User: The target is an N-acetyltransferase domain-containing protein.

Target sequence: MLQMDWLSHHMDKCDLMAEWLYQEFSYEFTQQSLASWQHEFSAGQHDGRWKCLIATEQGQLLGGASLADNDLPDRPELGPWLACVYIAPEARRRGLAAQLIEGICTHAREAGFSTLYLHTHSQSHYYAKLGWEEVERFEAWGKEQCLMARRL

Starting binder: QRELFLRPARERFRRFLRREYAERGLPDEDAERLYEEVADRYPNDYDGFRAAFSAIYRELKAQ

Computed backbone of the complex, before any changes:
Amino acid sequence: MLQMDWLSHHMDKCDLMAEWLYQEFSYEFTQQSLASWQHEFSAGQHDGRWKCLIATEQGQLLGGASLADNDLPDRPELGPWLACVYIAPEARRRGLAAQLIEGICTHAREAGFSTLYLHTHSQSHYYAKLGWEEVERFEAWGKEQCLMARRL
Amino acid sequence: QRELFLRPARERFRRFLRREYAERGLPDEDAERLYEEVADRYPNDYDGFRAAFSAIYRELKAQ
Repeated sequence: MLQMDWLSHHMDKCDLMAEWLYQEFSYEFTQQSLASWQHEFSAGQHDGRWKCLIATEQGQLLGGASLADNDLPDRPELGPWLACVYIAPEARRRGLAAQLIEGICTHAREAGFSTLYLHTHSQSHYYAKLGWEEVERFEAWGKEQCLMARRL
Repeated sequence: QRELFLRPARERFRRFLRREYAERGLPDEDAERLYEEVADRYPNDYDGFRAAFSAIYRELKAQ
């Protein structure tokens, strides 16, 4: 049975989720070890830096998406963020990313936020289909990034 | 969740102002005064605080 719930309720999944993010976004982690990132992501679930929604099925982690306090250090004036979106390869093509993203947007709206941001180097067309609008482009981590926003 | 994000956003704003003022040779006290003015204006208003931070960010980065 497919379940979606907050990672903070399932912390035995936290190190694996963090490892998937580390590998997927390796270009952002060139100055940080996996263990350090796993500790930071775990601590961040308690102190509110991330609120990560995960999908599980029969006890197996399938993916996650997060509401994040900060995701672009050079743009400290922007926030909050949709961040840390990842679906395991075997769980793709089931609409899980869209469901997780909508869950984050619903949570953020109910918490009283008006706008959510993201940045992506390769997925701007995907997010545009989900109602996100391009705000600007910029260079980070050696890649052209698209900053996008969604009104909640 | 808004309350949990407001404190770190304020700390990022404070740090941003100190850095920008230092780069311009302006007193740290003036950066702190602006920080306090904005933080006091939006004590529980995340969207208002972010709008003010963004406006000041754009103003300082345009210089």

Expert: All structures and changes in binding here are predictions, not measurements.

User: The first mutant combines F5D and Y57K. The binder's F5, in helix 1, rests against target L67, A68, D69, P80 and F113, while its Y57, in helix 3, hydrogen-bonds to target R75 and the D74 backbone. What happens?

Expert: The pair is expected to hurt badly, and no reliable complex emerges. A charge in a largely hydrophobic site is probably costly, though either mutation could be responsible.

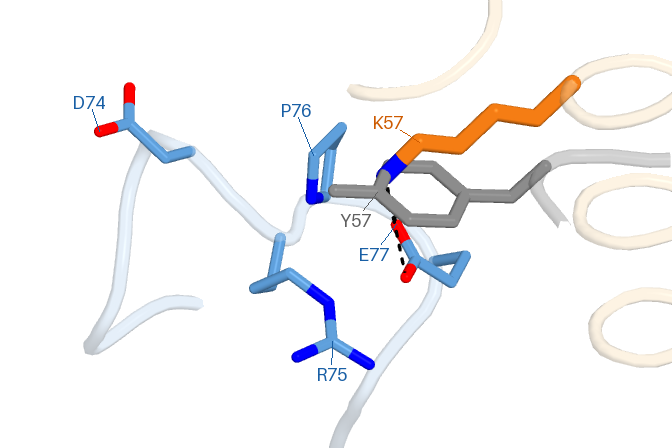
Y57K near target D74, R75 and E77, with the old side chain gray, the new one orange and target residues blue. In every panel, a dashed line is a polar contact in that particular model; the text goes by what most predictions agree on, which may be fewer bonds.

User: What about F5I with S54P? The binder's S54, in helix 3, hydrogen-bonds to the backbone of target E77.

Expert: The calculation strongly disfavors this mutant and cannot place it with confidence. Proline may disrupt helix 3, and branched isoleucine may fit poorly where the flat ring lay.

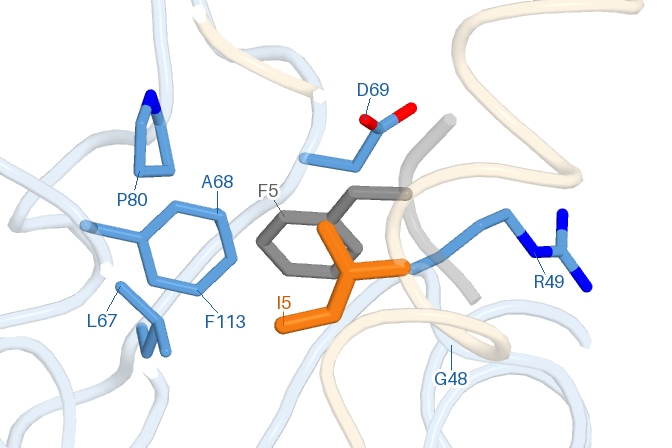
F5I among target L67, D69, P80 and F113.

User: And D47Y with R50E? In binder helix 3, D47 hydrogen-bonds to target S114, and R50 to the backbone of target P76 and L78.

Expert: They are expected to hurt greatly. The binding geometry is uncertain, but glutamate could repel target E77, and tyrosine could forfeit the S114 bond.

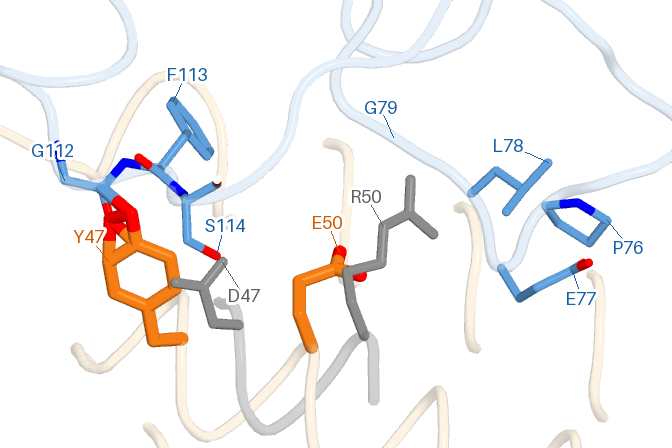
D47Y and R50E with target P76, E77, L78 and S114.

User: How does Q1M fare? Q1, in the binder's opening loop, bonds to the target's G48 backbone and touches its K51, L67 and F113.

Expert: It is disfavored. Methionine lies against target K51, A111 and F113 but lacks the hydrogen bond, which may contribute to the loss.

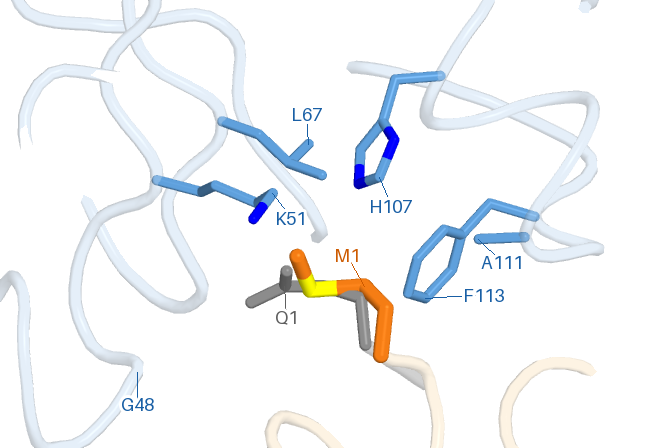
Q1M beside target G48, K51, A111 and F113.

User: The binder's F53, in helix 3, leans on target P76 and E77. What does F53Y do?

Expert: The added hydroxyl is expected to hurt. Tyrosine keeps P76 but loses E77, and contacts shift around binder helix 1, suggesting that the binder must move to accommodate it.

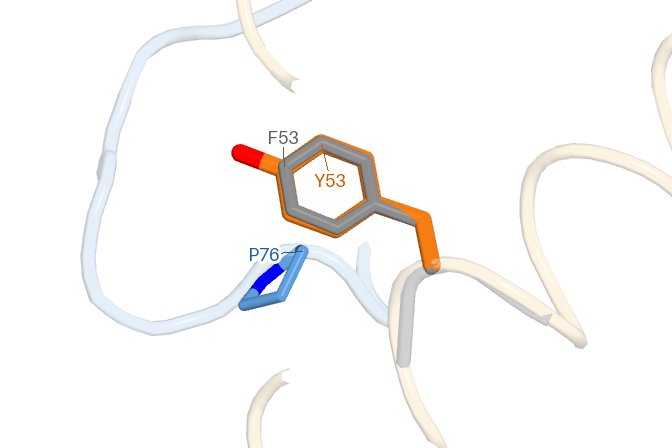
F53Y at target P76, with the old binder laid onto the new pose.

User: What about L4P with Y57R? The binder's L4, in helix 1, only grazes target D47 and G48, while its Y57 meets target D74, R75 and E77.

Expert: The calculation favors this mutant, which becomes the parent. P4 makes no lasting contact, and R57 forms a salt bridge with target E77, perhaps offset by the like charge of target R75. Binder R12 and Y46 gain hydrogen bonds to the target backbone at P76 and G79. These may help, but neither mutation can be credited alone.

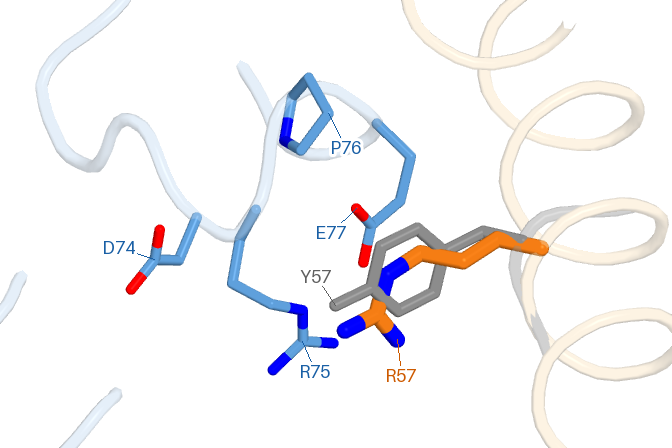
Y57R beside target D74, R75 and E77.

User: Suppose R2W comes with D47L. In this parent, R2 in helix 1 just brushes target A111, and D47 bonds to both the side chain and backbone of target S114.

Expert: That combination is heavily disfavored, leaving no trustworthy pose. Leucine's side chain cannot hydrogen-bond, which may matter, as may tryptophan's bulk.

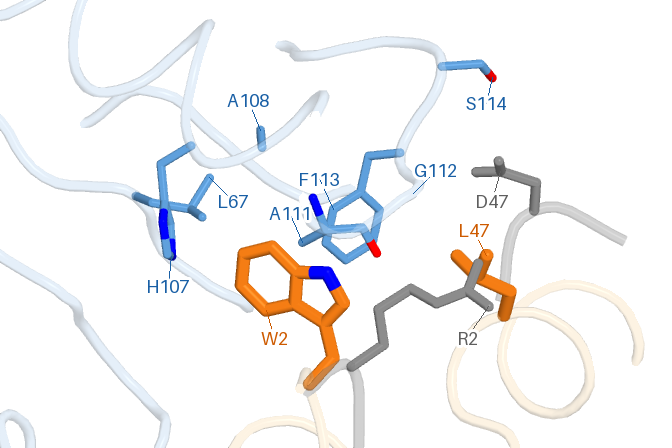
R2W and D47L near target A111, G112, F113 and S114.

User: And F53Y with R57L, changing the binder's ring on target P76 and its salt bridge to target E77?

Expert: This is expected to hurt severely, and the binder's placement is unresolved. F53Y is already disfavored alone, and putting leucine between charged residues may compound the cost.

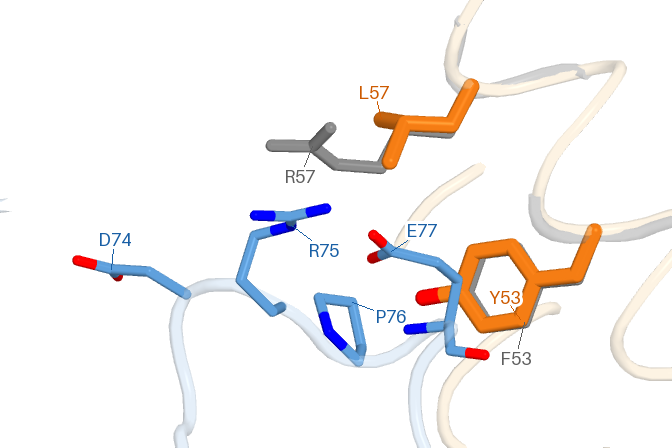
R57L and F53Y near target R75, P76 and E77, with the mutant laid onto the parent's pose.

User: R12, in binder helix 1, forms a salt bridge with target D69, bonds to the backbone of D69 and P76, and touches N70. How about R12K?

Expert: Although the charge is kept, the calculation strongly disfavors it. Lysine retains the D69 backbone bond and touches P76, but loses the salt bridge, the P76 bond and the N70 contact. Arginine's broad guanidinium group probably reaches several partners at once, as a single amine cannot.

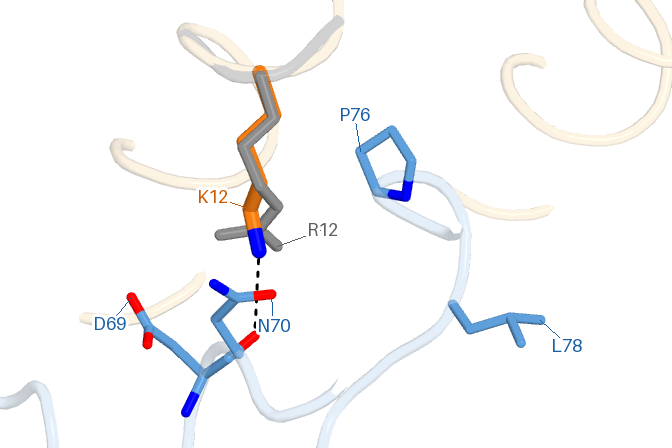
R12K with target D69, N70 and P76.

User: What of D47N with F53R, at the binder positions facing target S114 and target P76 and E77, respectively?

Expert: Together they are expected to hurt a great deal. With no dependable structure, contacts cannot show whether the lost charge or the lost ring matters more.

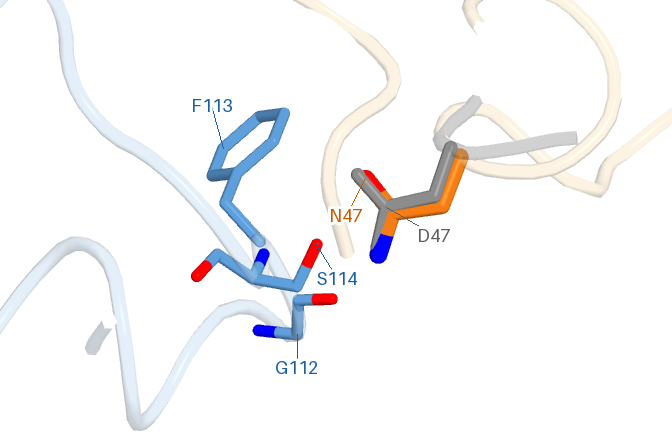
D47N near target G112, F113 and S114, with the mutant laid onto the parent's pose.

User: F5W enlarges the binder's ring that sits against target L67, P80 and F113. What follows?

Expert: Tryptophan is disfavored. It keeps most contacts but loses P80, and binder R12 loses its bond to the target D69 backbone. The larger ring may not seat as well.

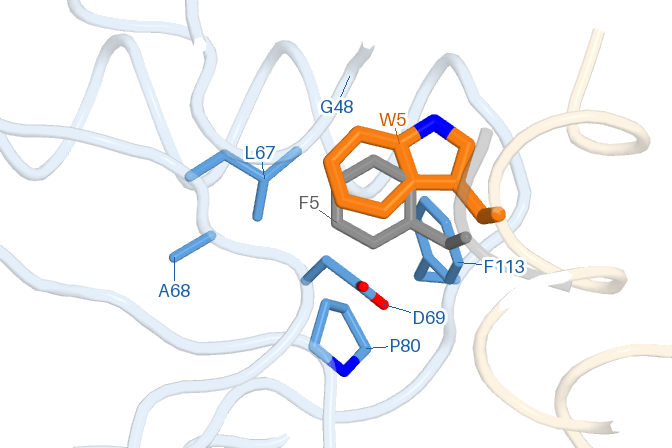
F5W among target L67, D69, P80 and F113.

User: And D47G with R50K? The parent's D47 bonds to target S114, while its R50 lies along target E77, L78 and G79 and hydrogen-bonds to Y117.

Expert: The calculation disfavors them by a wide margin. K50 finds a salt bridge with target D69 and backbone bonds to P76 and L78, but G47 has no stable contact, and binder R12 and Y46 lose their bonds to the target backbone. Those losses, or a helix loosened by glycine, may outweigh the gains.

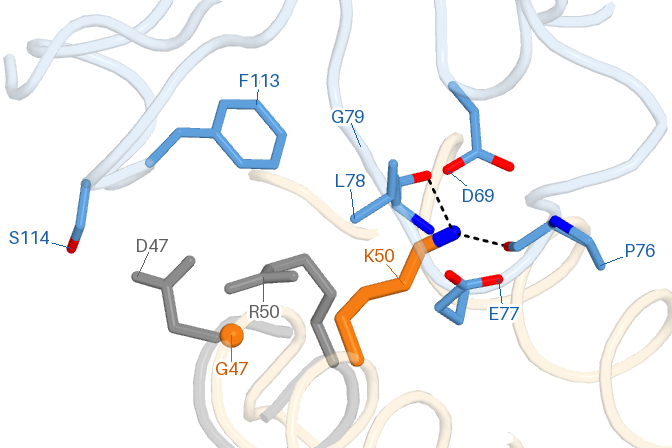
R50K and D47G with target D69, P76, L78 and S114.

User: P8, in binder helix 1, touches target D69. What does P8L do?

Expert: It is expected to help, and joins the parent. Leucine touches the same residue, so the contacts offer no clear explanation. Replacing proline plausibly steadies the helix that carries F5 and R12.

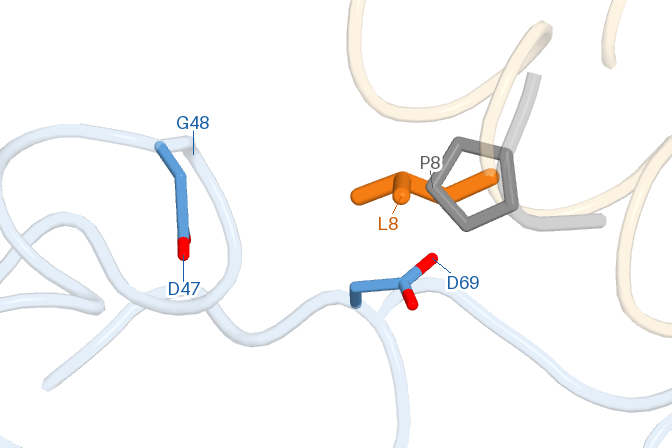
P8L near target D47, G48 and D69.

User: What about Q1S with P4L? The binder's Q1 now rests on target H107, and its P4 has no consistent partner.

Expert: This pair is favored and is carried forward. S1 only skims target F113, the restored L4 meets target G48, and binder L8 now reaches target R49. Helix 1 may sit more snugly, though the two mutations' shares are unknown.

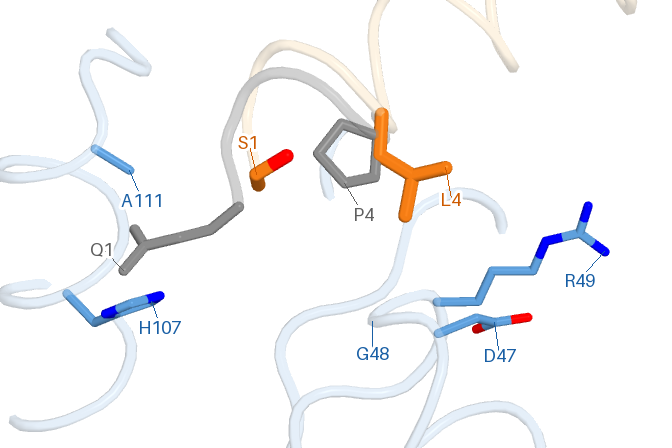
Q1S and P4L near target G48, R49 and H107.

User: The binder's R2 now lies against target G112 and F113. How does R2H compare?

Expert: Little change is expected, so the parent keeps R2. Histidine touches the same pair, suggesting that this contact does not need arginine.

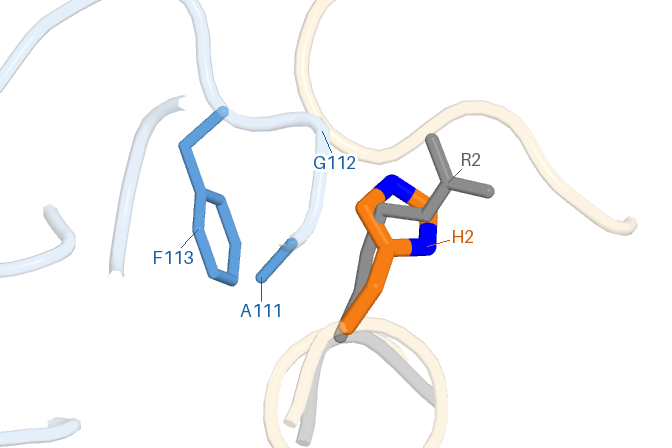
R2H beside target A111, G112 and F113.

User: And R50L with R57Q? The binder's R50 contacts target L78 and Y117, and its R57 pairs with target E77.

Expert: The calculation has no real preference, and the parent stays. L50 rests on target E77 and G79, while Q57 hydrogen-bonds to E77. The new contacts may make up for the old, or the two effects may cancel.

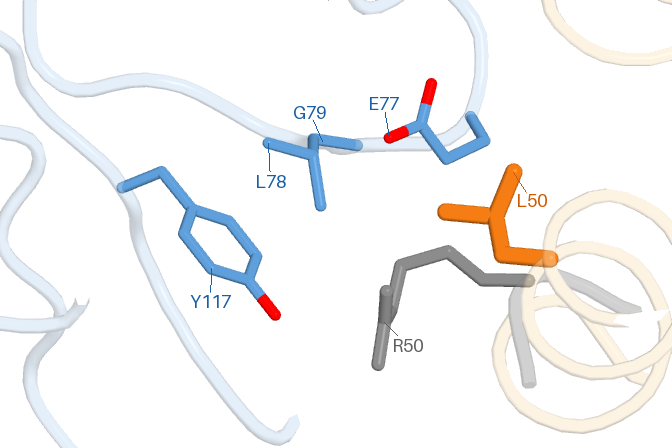
R50L among target E77, L78, G79 and Y117.

User: What if R57Y alone replaces the binder's salt bridge to target E77?

Expert: It is expected neither to help nor to hurt, and R57 remains. Tyrosine still touches target R75 and E77 and bonds to the D74 backbone, while binder F16 reaches target P76. The salt bridge therefore seems replaceable.

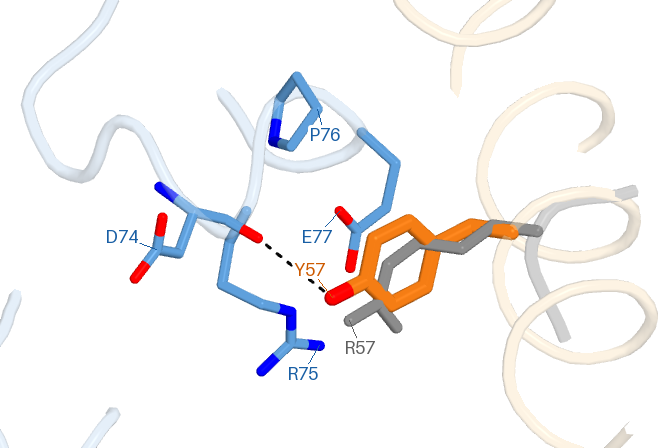
R57Y beside target D74, R75 and E77.

User: How about R57Y together with S54A? The binder's S54 is now only in glancing contact with target E77.

Expert: The mutant comes out about level with the parent and is not adopted. A54 sits against E77, and Y57 again bonds to the target D74 backbone. The serine hydroxyl appears to add little here.

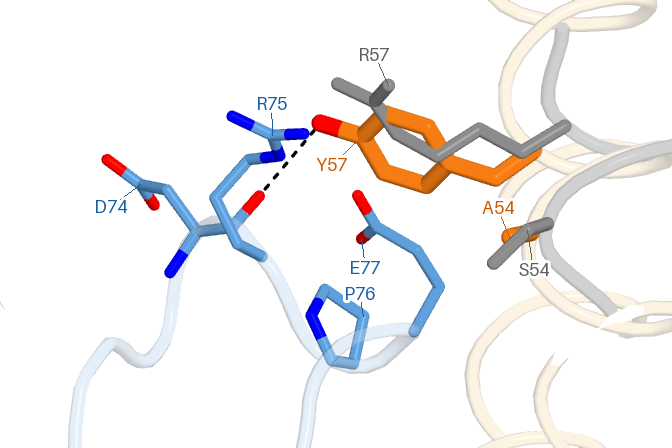
R57Y and S54A with target D74, R75, P76 and E77.

User: And F5M, replacing the binder's ring on target L67, A68, D69, P80 and F113?

Expert: No appreciable change is predicted, so F5 stays. Methionine trades P80 for target G48 and keeps the rest. A flexible hydrophobic chain can apparently stand in for the ring.

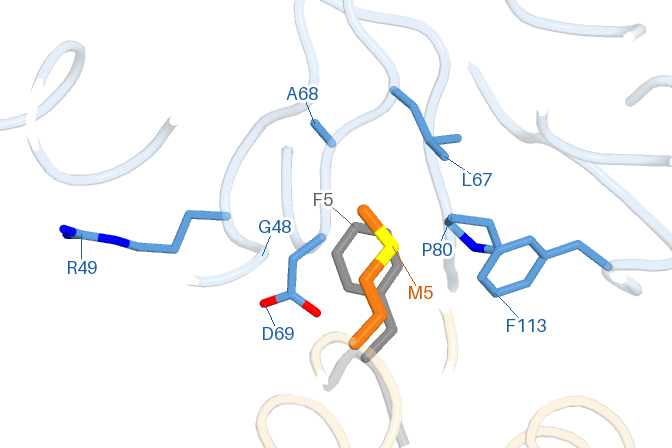
F5M among target G48, L67, D69, P80 and F113.

User: Which design is best overall, and what does this target want from a binder?

Expert: The design carrying Q1S, P8L and Y57R, with leucine back at position 4, is strongly favored over the start, and its interface is predicted with confidence.

Final binder: SRELFLRLARERFRRFLRREYAERGLPDEDAERLYEEVADRYPNDYDGFRAAFSAIRRELKAQ

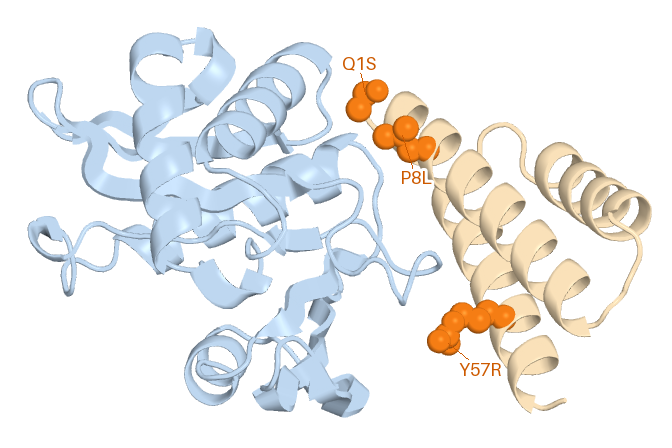
The final complex, with the target pale blue, the binder pale orange and side chains that differ from the start as orange spheres.

The predictions favor an interface carried by binder helices 1 and 3. In helix 1, they prefer phenylalanine or methionine at position 5, against target L67 and F113, and arginine at 12, bridging target D69 and P76. Leucine is favored over proline at 8, and S1 with L4 is favored as a pair.

In helix 3, they prefer phenylalanine at 53, on target P76 and E77. The best design also keeps Y46 against target G79, P80 and F113, and D47 bonded to target S114. The evidence for these is thinner: Y46 is never mutated, and although every mutant lacking D47 is strongly disfavored, each carries a second mutation.

There is more freedom at binder position 2, which accepts histidine, and 57, which accepts tyrosine. R50L with R57Q is tolerated, as is S54A with R57Y. The predictions argue most clearly against lysine at 12, and also against tryptophan at 5, tyrosine at 53 and methionine at 1. Paired mutations suggest, less firmly, avoiding a negative charge at 5 or 50 and a proline within helix 3.